The starting design is an antibody Fv directed at an HxlR-type helix-turn-helix protein from Hyphomicrobiales. Its heavy chain sits mainly along a target helix and the adjoining strand, while its light chain covers the start of that helix, a second helix and a proline-bearing loop. All structures and changes in binding described here are computed predictions, not measurements.

Target: MENQTMADGEINMHEEMRRAFALLSGKWKLEIMWLLHQRIHRFGELRKAIPGITQHMLTAQLRELEADGLVSRTIFAEVPPRVEYEITQKARGLGPTMEALTAWWNEYGKSVPVKPSTRGRKARDG

Starting design: VH: EVQLVQSGAEVKKPGASVKVSCKASGYTLTRNEMHWVRQAPGQGLEWIGGIYPRTGKPIYRRKFQGRVTMTADTSTSTVYMELSSLRSEDTAVYYCARDDILSLDYWGQGTLVTVSS VL: DVQVTQSPSSLSASVGDRVTITCRSSQSIEDEDEPIDYSWYLHKPGKAPQLLIYETSKLESGVPDRFSGSGSGTDFTLTISSLQPEDFATYYCMQMYVMFATFGQGTKVEIK

Co-folded model of the target and the binder:
Amino acid sequence: MENQTMADGEINMHEEMRRAFALLSGKWKLEIMWLLHQRIHRFGELRKAIPGITQHMLTAQLRELEADGLVSRTIFAEVPPRVEYEITQKARGLGPTMEALTAWWNEYGKSVPVKPSTRGRKARDG
Amino acid sequence: EVQLVQSGAEVKKPGASVKVSCKASGYTLTRNEMHWVRQAPGQGLEWIGGIYPRTGKPIYRRKFQGRVTMTADTSTSTVYMELSSLRSEDTAVYYCARDDILSLDYWGQGTLVTVSS
Amino acid sequence: DVQVTQSPSSLSASVGDRVTITCRSSQSIEDEDEPIDYSWYLHKPGKAPQLLIYETSKLESGVPDRFSGSGSGTDFTLTISSLQPEDFATYYCMQMYVMFATFGQGTKVEIK
Repeated sequence: MENQTMADGEINMHEEMRRAFALLSGKWKLEIMWLLHQRIHRFGELRKAIPGITQHMLTAQLRELEADGLVSRTIFAEVPPRVEYEITQKARGLGPTMEALTAWWNEYGKSVPVKPSTRGRKARDG
Repeated sequence: EVQLVQSGAEVKKPGASVKVSCKASGYTLTRNEMHWVRQAPGQGLEWIGGIYPRTGKPIYRRKFQGRVTMTADTSTSTVYMELSSLRSEDTAVYYCARDDILSLDYWGQGTLVTVSS
Repeated sequence: DVQVTQSPSSLSASVGDRVTITCRSSQSIEDEDEPIDYSWYLHKPGKAPQLLIYETSKLESGVPDRFSGSGSGTDFTLTISSLQPEDFATYYCMQMYVMFATFGQGTKVEIK
């Protein structure tokens, strides 16, 4: 029993969990992945489905998701060209985890205070 | 700190092939698409094609389809462009350029390819 | 089959002049559901091209604020508010449509 000191395997597990959460840390990544879980989307369909996202932000988030193996992109070099995005098998494996997190949030999350917006604050106190 | 360093100048005869390399440093190669652009003497910039190193999938300008092959080696952080059946019109400076969200933010120094009889 | 036409092909100007270069595309940026954008490049002989403006109007880091971009639809403009000696170069607009890039033919800005 690892009662007082963390074993090497437990330390490695905590580092791995931090890496796993970092994969999802982008502002729009959860929205994108949820939409792609439903079906394949074209770029414009994703942009229209996520209020407030710009083309630049969507492209950046998709690029990160592609690099991390959570989304795949297919370019159809027809006239006019188009791009389709699809969730990967790796990302579908997050489904049960997200269901559990959602259930937990439904039970306990409404009591968590909403943090004030930082939109009007100066960046002087970093 | 992003750098794209290309292979040196080449002199080729008509009908031969040339393979230009572009070694990337200062970022992870698989995070961005890479494009190849050329400029012939007295001409403007001409896009040849691009490759997404993560998938190895290239897209070529129709004019070059069938004569160009683009590949990536993620283990050496290097992309390649090979142009075959060279003609005198292919004499140009060839650039690799990194795609950062629909723009080409970093460029290699250029590789002069001269095709002469 | 996107075509990008840049105007003028060349111009002569003096230091301090306001310079305007235009691009017109056969493909509207607002009419597409696919990722599409415009950027502007400076190119001097013997050097690699340099990104000036991305996303139509955003200034690349390290580029002087005398450069500005604007436009919508099919028409895009690069403006140099007060031309400097180092600005004599050839300028290119480029449209990126999905992963397909199309350059304008270039505008050579020469000292007069």

Residues are numbered sequentially along each chain, not by an antibody scheme. Each variant is made from the template, the best design so far, and compared with it.

Q: Light-chain Glu34 in CDR-L1 forms a salt bridge with target Arg42, touches Arg82 and hydrogen-bonds to the Val83 backbone. What does Glu34 to Gly do?

A: Predicted binding is about unchanged, and the template stays. Glycine only grazes the target, but light-chain Asp33 takes over the bridge to target Arg42, which may compensate.

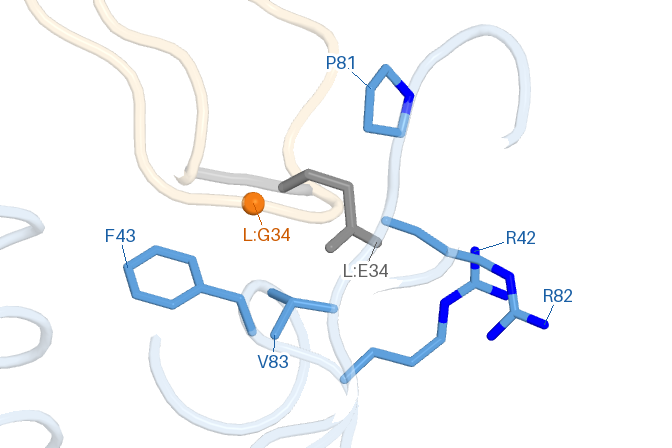
Light-chain Glu34 to Gly near target Arg42, Arg82 and Val83, with the old side chain gray, the new orange and target residues blue. These views use one predicted model apiece and draw its polar contacts as dashes; some don't hold up in repeat predictions, and the text doesn't count them.

Q: Heavy-chain Asp99 in CDR-H3 pairs with target Arg63. How does the longer acid of Asp99 to Glu fare?

A: The edit is predicted to be harmless, but is not kept. Glutamate makes little contact with target Arg63, suggesting that this salt bridge is dispensable.

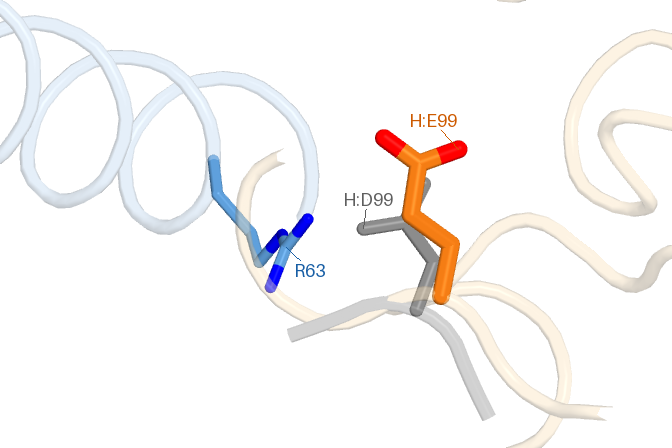
Heavy-chain Asp99 to Glu beside target Arg63.

Q: Light-chain Pro35 in CDR-L1 rests against target Phe43 and Val83. What follows from Pro35 to Val?

A: Predicted affinity is lower, so proline stays. Valine touches target Phe43 and Gln55 but leaves Val83. Proline's ring restricts the backbone and may hold this loop in a useful shape.

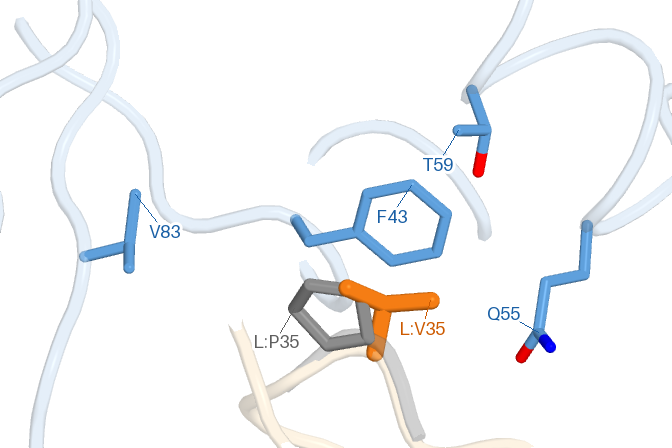
Light-chain Pro35 to Val among target Phe43, Gln55, Thr59 and Val83.

Q: Heavy-chain Ile59 in CDR-H2 lies against target Ile75. What about Ile59 to Met?

A: Predicted binding is essentially unchanged, and isoleucine stays. Methionine reaches target Ala77 as well as Ile75, but light-chain Phe100 loses that alanine, so one nonpolar contact may simply replace another.

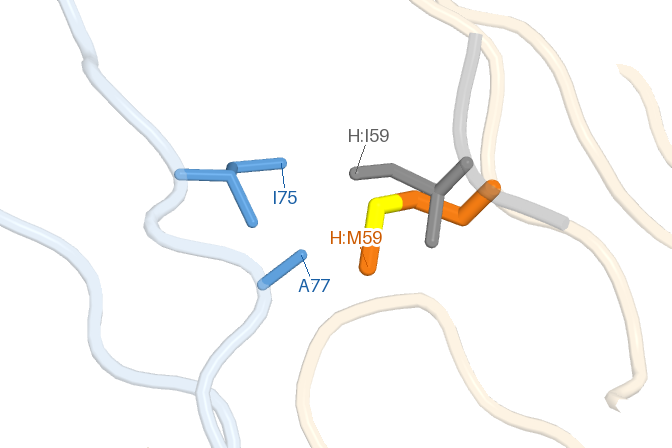
Heavy-chain Ile59 to Met beside target Ile75 and Ala77.

Q: Heavy-chain Leu102 in CDR-H3 only brushes target Gln55. What does Leu102 to Arg do?

A: Predicted binding is improved, and this variant becomes the template. Arginine lies against target Thr59 and hydrogen-bonds to it. A long side chain with a polar tip probably suits this polar stretch of helix better than leucine. The gain comes even though heavy-chain Arg31 loses its salt bridge to target Asp68.

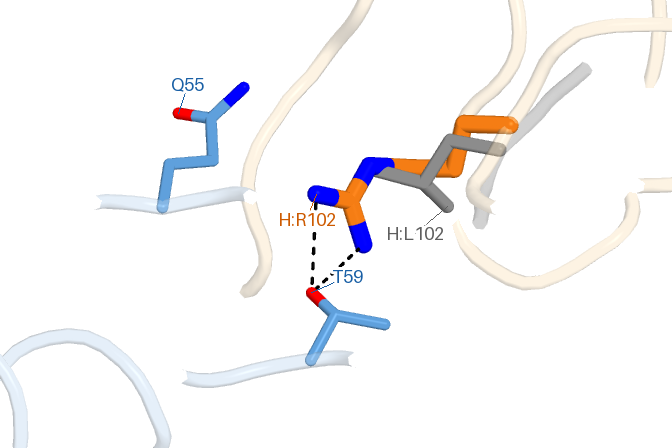
Heavy-chain Leu102 to Arg near target Gln55 and Thr59.

Q: Heavy-chain Glu33 in CDR-H1 pairs with target Arg63 and Arg73, and heavy-chain Ile101 in CDR-H3 covers target His56, Thr59 and Ala60. Light-chain Glu32 in CDR-L1 shares a backbone hydrogen bond with target Gly44, and light-chain Tyr97 in CDR-L3 lies over target Pro80 and Pro81. What happens with heavy-chain Glu33 to Tyr and Ile101 to Gln, plus light-chain Glu32 to Tyr and Tyr97 to Val?

A: The set is predicted to be harmful and is dropped. New hydrogen bonds reach target Arg73, His56 and Pro81, but heavy-chain position 33 loses its salt bridges and the glutamine misses target Ala60. Either loss could matter, though no edit is isolated.

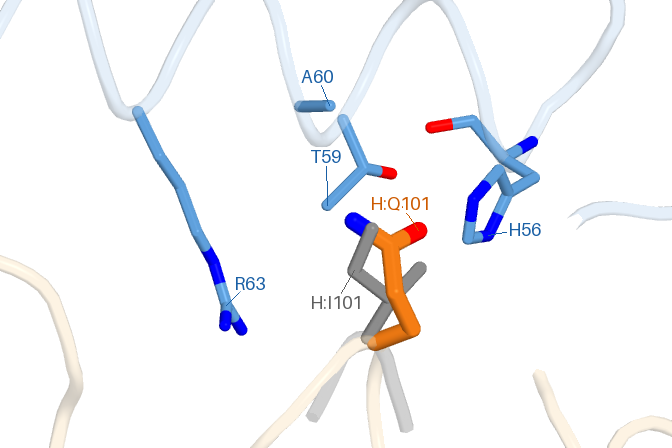
Heavy-chain Ile101 to Gln against target His56, Thr59, Ala60 and Arg63.

Q: Besides covering target Pro80 and Pro81, light-chain Tyr97 hydrogen-bonds to the latter's backbone. How does Tyr97 to Trp fare?

A: Predicted affinity is about the same, so the template stands. Tryptophan covers the prolines without the hydrogen bond, suggesting that an aromatic face is enough.

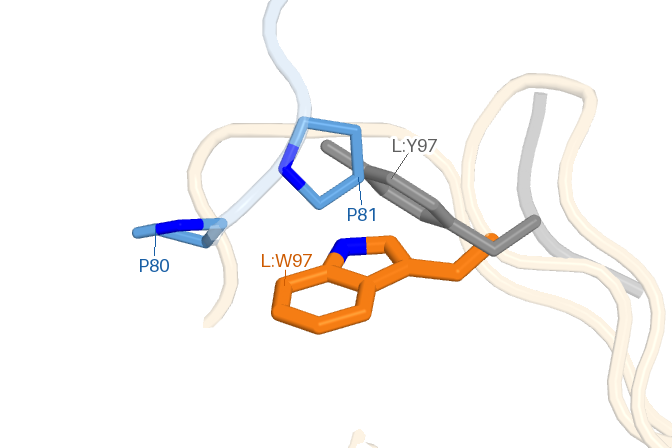
Light-chain Tyr97 to Trp beside target Pro80 and Pro81.

Q: Heavy-chain Arg54 in CDR-H2 touches target Ala67, and heavy-chain Arg102 bonds to target Thr59. Light-chain Glu32 meets target Gly44, and light-chain Tyr97 the target's proline pair. What comes of heavy-chain Arg54 to Ser and Arg102 to Thr, with light-chain Glu32 to Gln and Tyr97 to Met?

A: Predicted binding is greatly reduced, and none is kept. Serine and methionine retain their predecessors' packing partners, but the hydrogen bonds to target Thr59, Gly44 and Pro81 vanish. Losing heavy-chain Arg102 probably contributes, although its share is unknown.

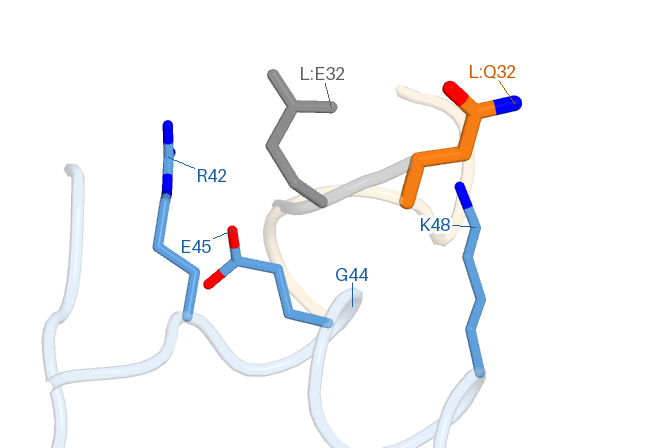
Light-chain Glu32 to Gln near target Arg42, Gly44, Glu45 and Lys48.

Q: Heavy-chain Ile101 spans target His56, Thr59 and Ala60. What does Ile101 to Val do?

A: Predicted affinity is lower, and isoleucine stays. Valine, one carbon smaller, no longer reaches target Ala60 and probably fills this patch of helix less well.

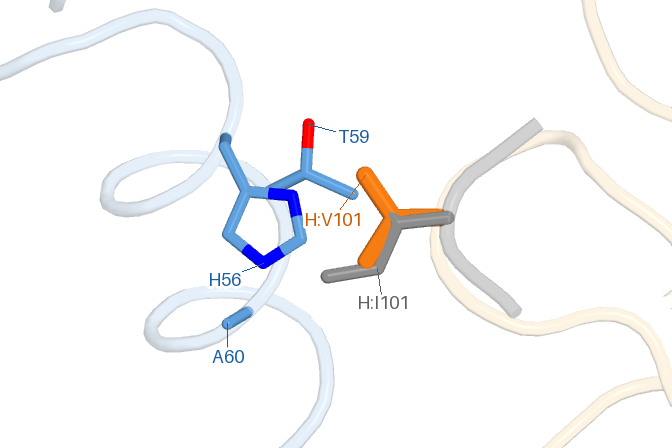
Heavy-chain Ile101 to Val against target His56, Thr59 and Ala60.

Q: In the current template, light-chain Glu34 touches target Phe43, Val83 and Tyr85, hydrogen-bonding to the last. What about Glu34 to Tyr?

A: This edit is predicted to be harmful and is left out. The ring keeps target Phe43 and Val83 but loses Tyr85. Since glycine is tolerated in the starting design, awkward bulk seems a likelier cause than loss of the acid.

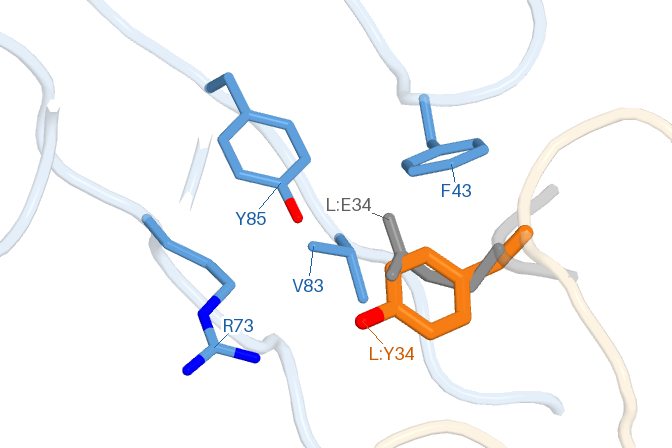
Light-chain Glu34 to Tyr among target Phe43, Arg73, Val83 and Tyr85.

Q: Heavy-chain Arg102 bonds to target Thr59. In CDR-L1, light-chain Asp31 touches target Lys48, light-chain Glu34 bonds to target Tyr85, and light-chain Ile36 skims target Gln55. What follows from heavy-chain Arg102 to Leu with light-chain Asp31 to Ser, Glu34 to Tyr and Ile36 to Thr?

A: Predicted affinity is far lower, so the template holds. Threonine's backbone bonds to target Gln55, but the edited residues let go of target Thr59, Lys48 and Tyr85. The leucine and tyrosine are each unfavorable in single comparisons, so both probably contribute.

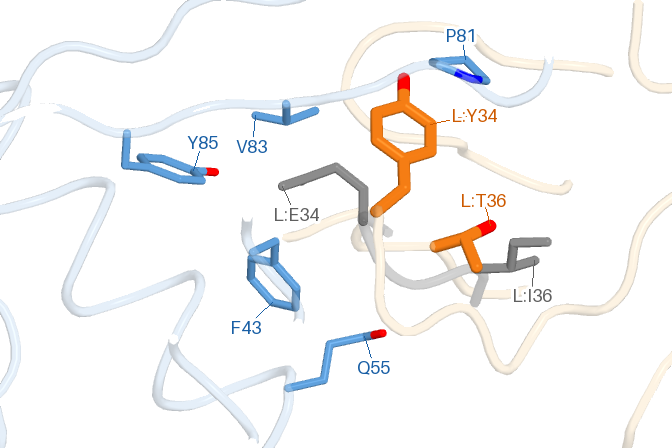
Light-chain Glu34 to Tyr and Ile36 to Thr near target Phe43, Gln55, Pro81, Val83 and Tyr85.

Q: Light-chain Pro35 now sits against target Phe43 and Gln55. How does Pro35 to Ser fare?

A: Predicted binding is reduced, and proline remains. Serine keeps the same partners, so these contacts do not explain the result. Together with the valine variant, it suggests that proline's stiffness matters.

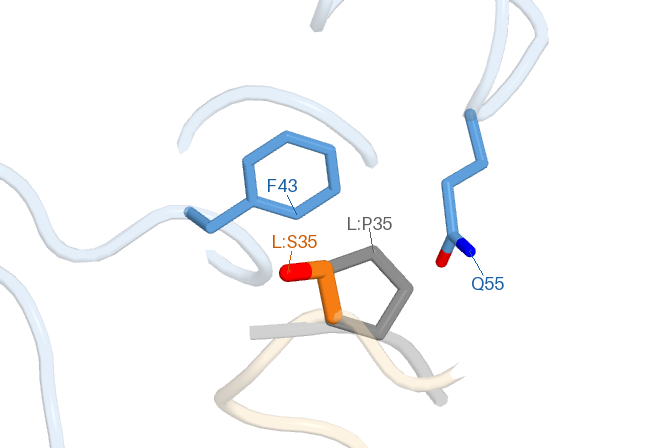
Light-chain Pro35 to Ser beside target Phe43 and Gln55.

Q: Heavy-chain Glu33 pairs with target Arg63 and Arg73, and heavy-chain Arg54 touches target Ala67. Light-chain Glu34 bonds to target Tyr85, and light-chain Tyr97 covers the target's proline pair. What happens with heavy-chain Glu33 to Asp and Arg54 to Tyr, plus light-chain Glu34 to Tyr and Tyr97 to Phe?

A: The combination is predicted to be harmful and is discarded. Aspartate pairs only with target Arg73, heavy-chain Tyr54 moves to target Gly69, and the edited light-chain residues lose target Tyr85 and Pro80. Light-chain Glu34 to Tyr, unfavorable alone, could account for the decline, so the others cannot be judged here.

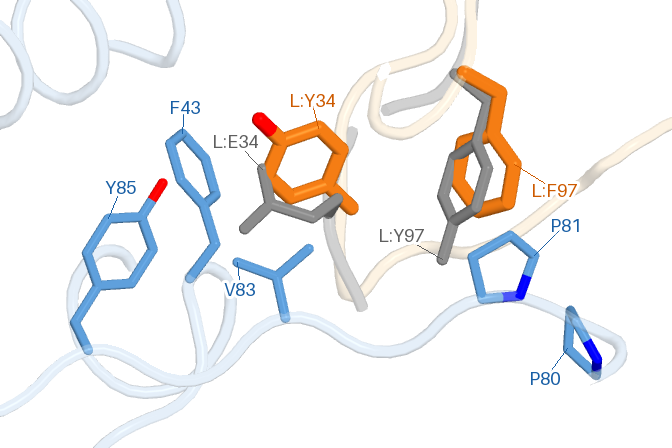
Light-chain Glu34 to Tyr and Tyr97 to Phe near target Phe43, Pro80, Pro81, Val83 and Tyr85.

Q: Light-chain Tyr97 lies over target Pro80 and Pro81 and bonds to the latter's backbone. What does Tyr97 to Phe do alone?

A: Predicted binding is about unchanged, and the template stays. Phenylalanine keeps the proline contacts, again suggesting that the hydrogen bond adds little.

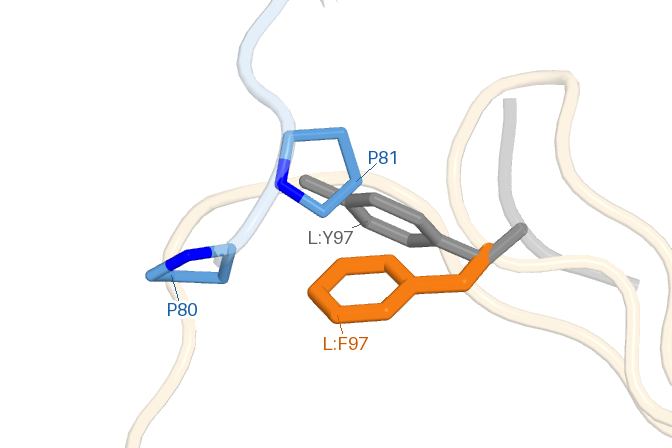
Light-chain Tyr97 to Phe beside target Pro80 and Pro81.

Q: Light-chain Phe100 in CDR-L3 touches target Pro81. What about Phe100 to Ile?

A: It is predicted to be harmless, though it is not adopted. Isoleucine also reaches target Pro81, so this nonpolar contact does not seem to need a ring.

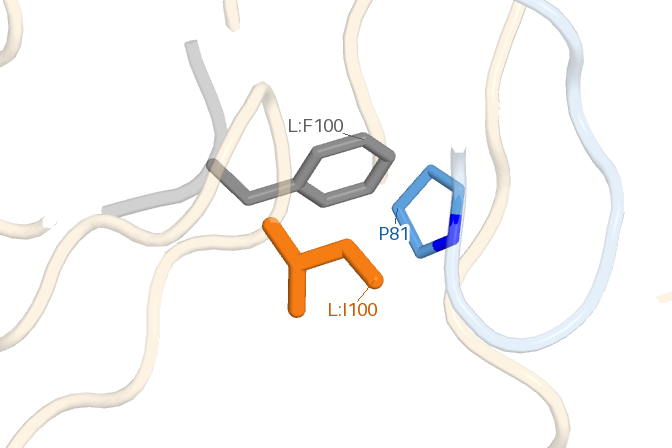
Light-chain Phe100 to Ile beside target Pro81.

Q: Heavy-chain Tyr52 in CDR-H2 only grazes target Glu66 and Arg73, and light-chain Tyr38 in CDR-L1 has no lasting target contact. Light-chain Glu34 meets target Phe43, Val83 and Tyr85, and light-chain Tyr97 the target's proline pair. What comes of heavy-chain Tyr52 to Ile with light-chain Glu34 to Gly, Tyr38 to Phe and Tyr97 to Phe?

A: Predicted affinity is higher, and all four edits enter the template. Isoleucine settles against target Arg73, glycine makes little contact, light-chain Phe97 keeps the prolines, and light-chain Phe38 stays clear of the target. Heavy-chain Asp100 gains a salt bridge to target Arg63, and CDR-L3 adds contacts with target Ile75 and Arg82. The edits at light-chain 34 and 97 are each neutral alone, which points toward the other two or a joint effect.

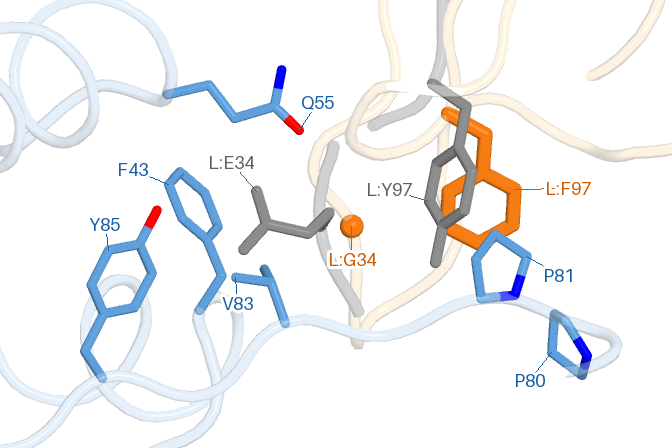
Light-chain Glu34 to Gly and Tyr97 to Phe near target Phe43, Pro80, Pro81, Val83 and Tyr85.

Q: Heavy-chain Glu33 now pairs only with target Arg73. What does Glu33 to Asp do alone?

A: The edit is predicted to be helpful and is carried forward. Aspartate keeps the salt bridge, while heavy-chain Asp100 loses its own to target Arg63, so the contacts do not explain the gain. The shorter acid may give up less freedom on pairing. Its earlier appearance in an unfavorable set suggests that companion edits or a different template can mask a benefit.

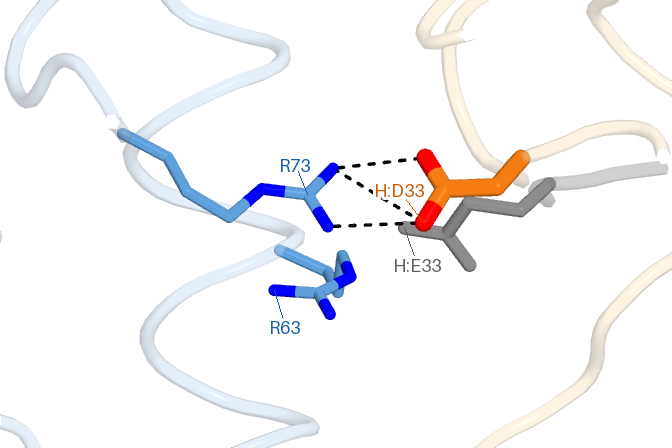
Heavy-chain Glu33 to Asp near target Arg63 and Arg73.

This last variant is the best overall, with predicted binding greatly improved over the start and a confidently modelled interface. It carries heavy-chain Glu33 to Asp, Tyr52 to Ile and Leu102 to Arg, and light-chain Glu34 to Gly, Tyr38 to Phe and Tyr97 to Phe.

Final design: VH: EVQLVQSGAEVKKPGASVKVSCKASGYTLTRNDMHWVRQAPGQGLEWIGGIIPRTGKPIYRRKFQGRVTMTADTSTSTVYMELSSLRSEDTAVYYCARDDIRSLDYWGQGTLVTVSS VL: DVQVTQSPSSLSASVGDRVTITCRSSQSIEDEDGPIDFSWYLHKPGKAPQLLIYETSKLESGVPDRFSGSGSGTDFTLTISSLQPEDFATYYCMQMFVMFATFGQGTKVEIK

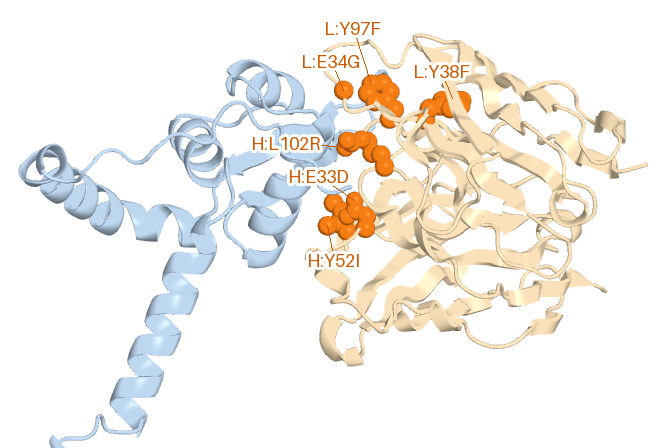
The final complex, with the target pale blue, the binder pale orange and side chains that differ from the start as orange spheres.

Along the target helix from Gln55 to Ala60, the predictions favor the full reach of isoleucine at heavy-chain 101 and a long hydrogen-bond donor, arginine, at heavy-chain 102. Opposite target Arg73 they favor a short acid at heavy-chain 33, at least with heavy-chain Ile52 alongside. Against target Phe43 they favor proline at light-chain 35. The target's Ile75, Pro80 and Pro81 are met by nonpolar side chains at light-chain 97 to 100, with tyrosine, tryptophan or phenylalanine all serving at 97. The predictions argue against shortening heavy-chain Ile101, giving up heavy-chain Arg102, replacing light-chain Pro35, or placing a bulky tyrosine at light-chain 34, where glycine is enough.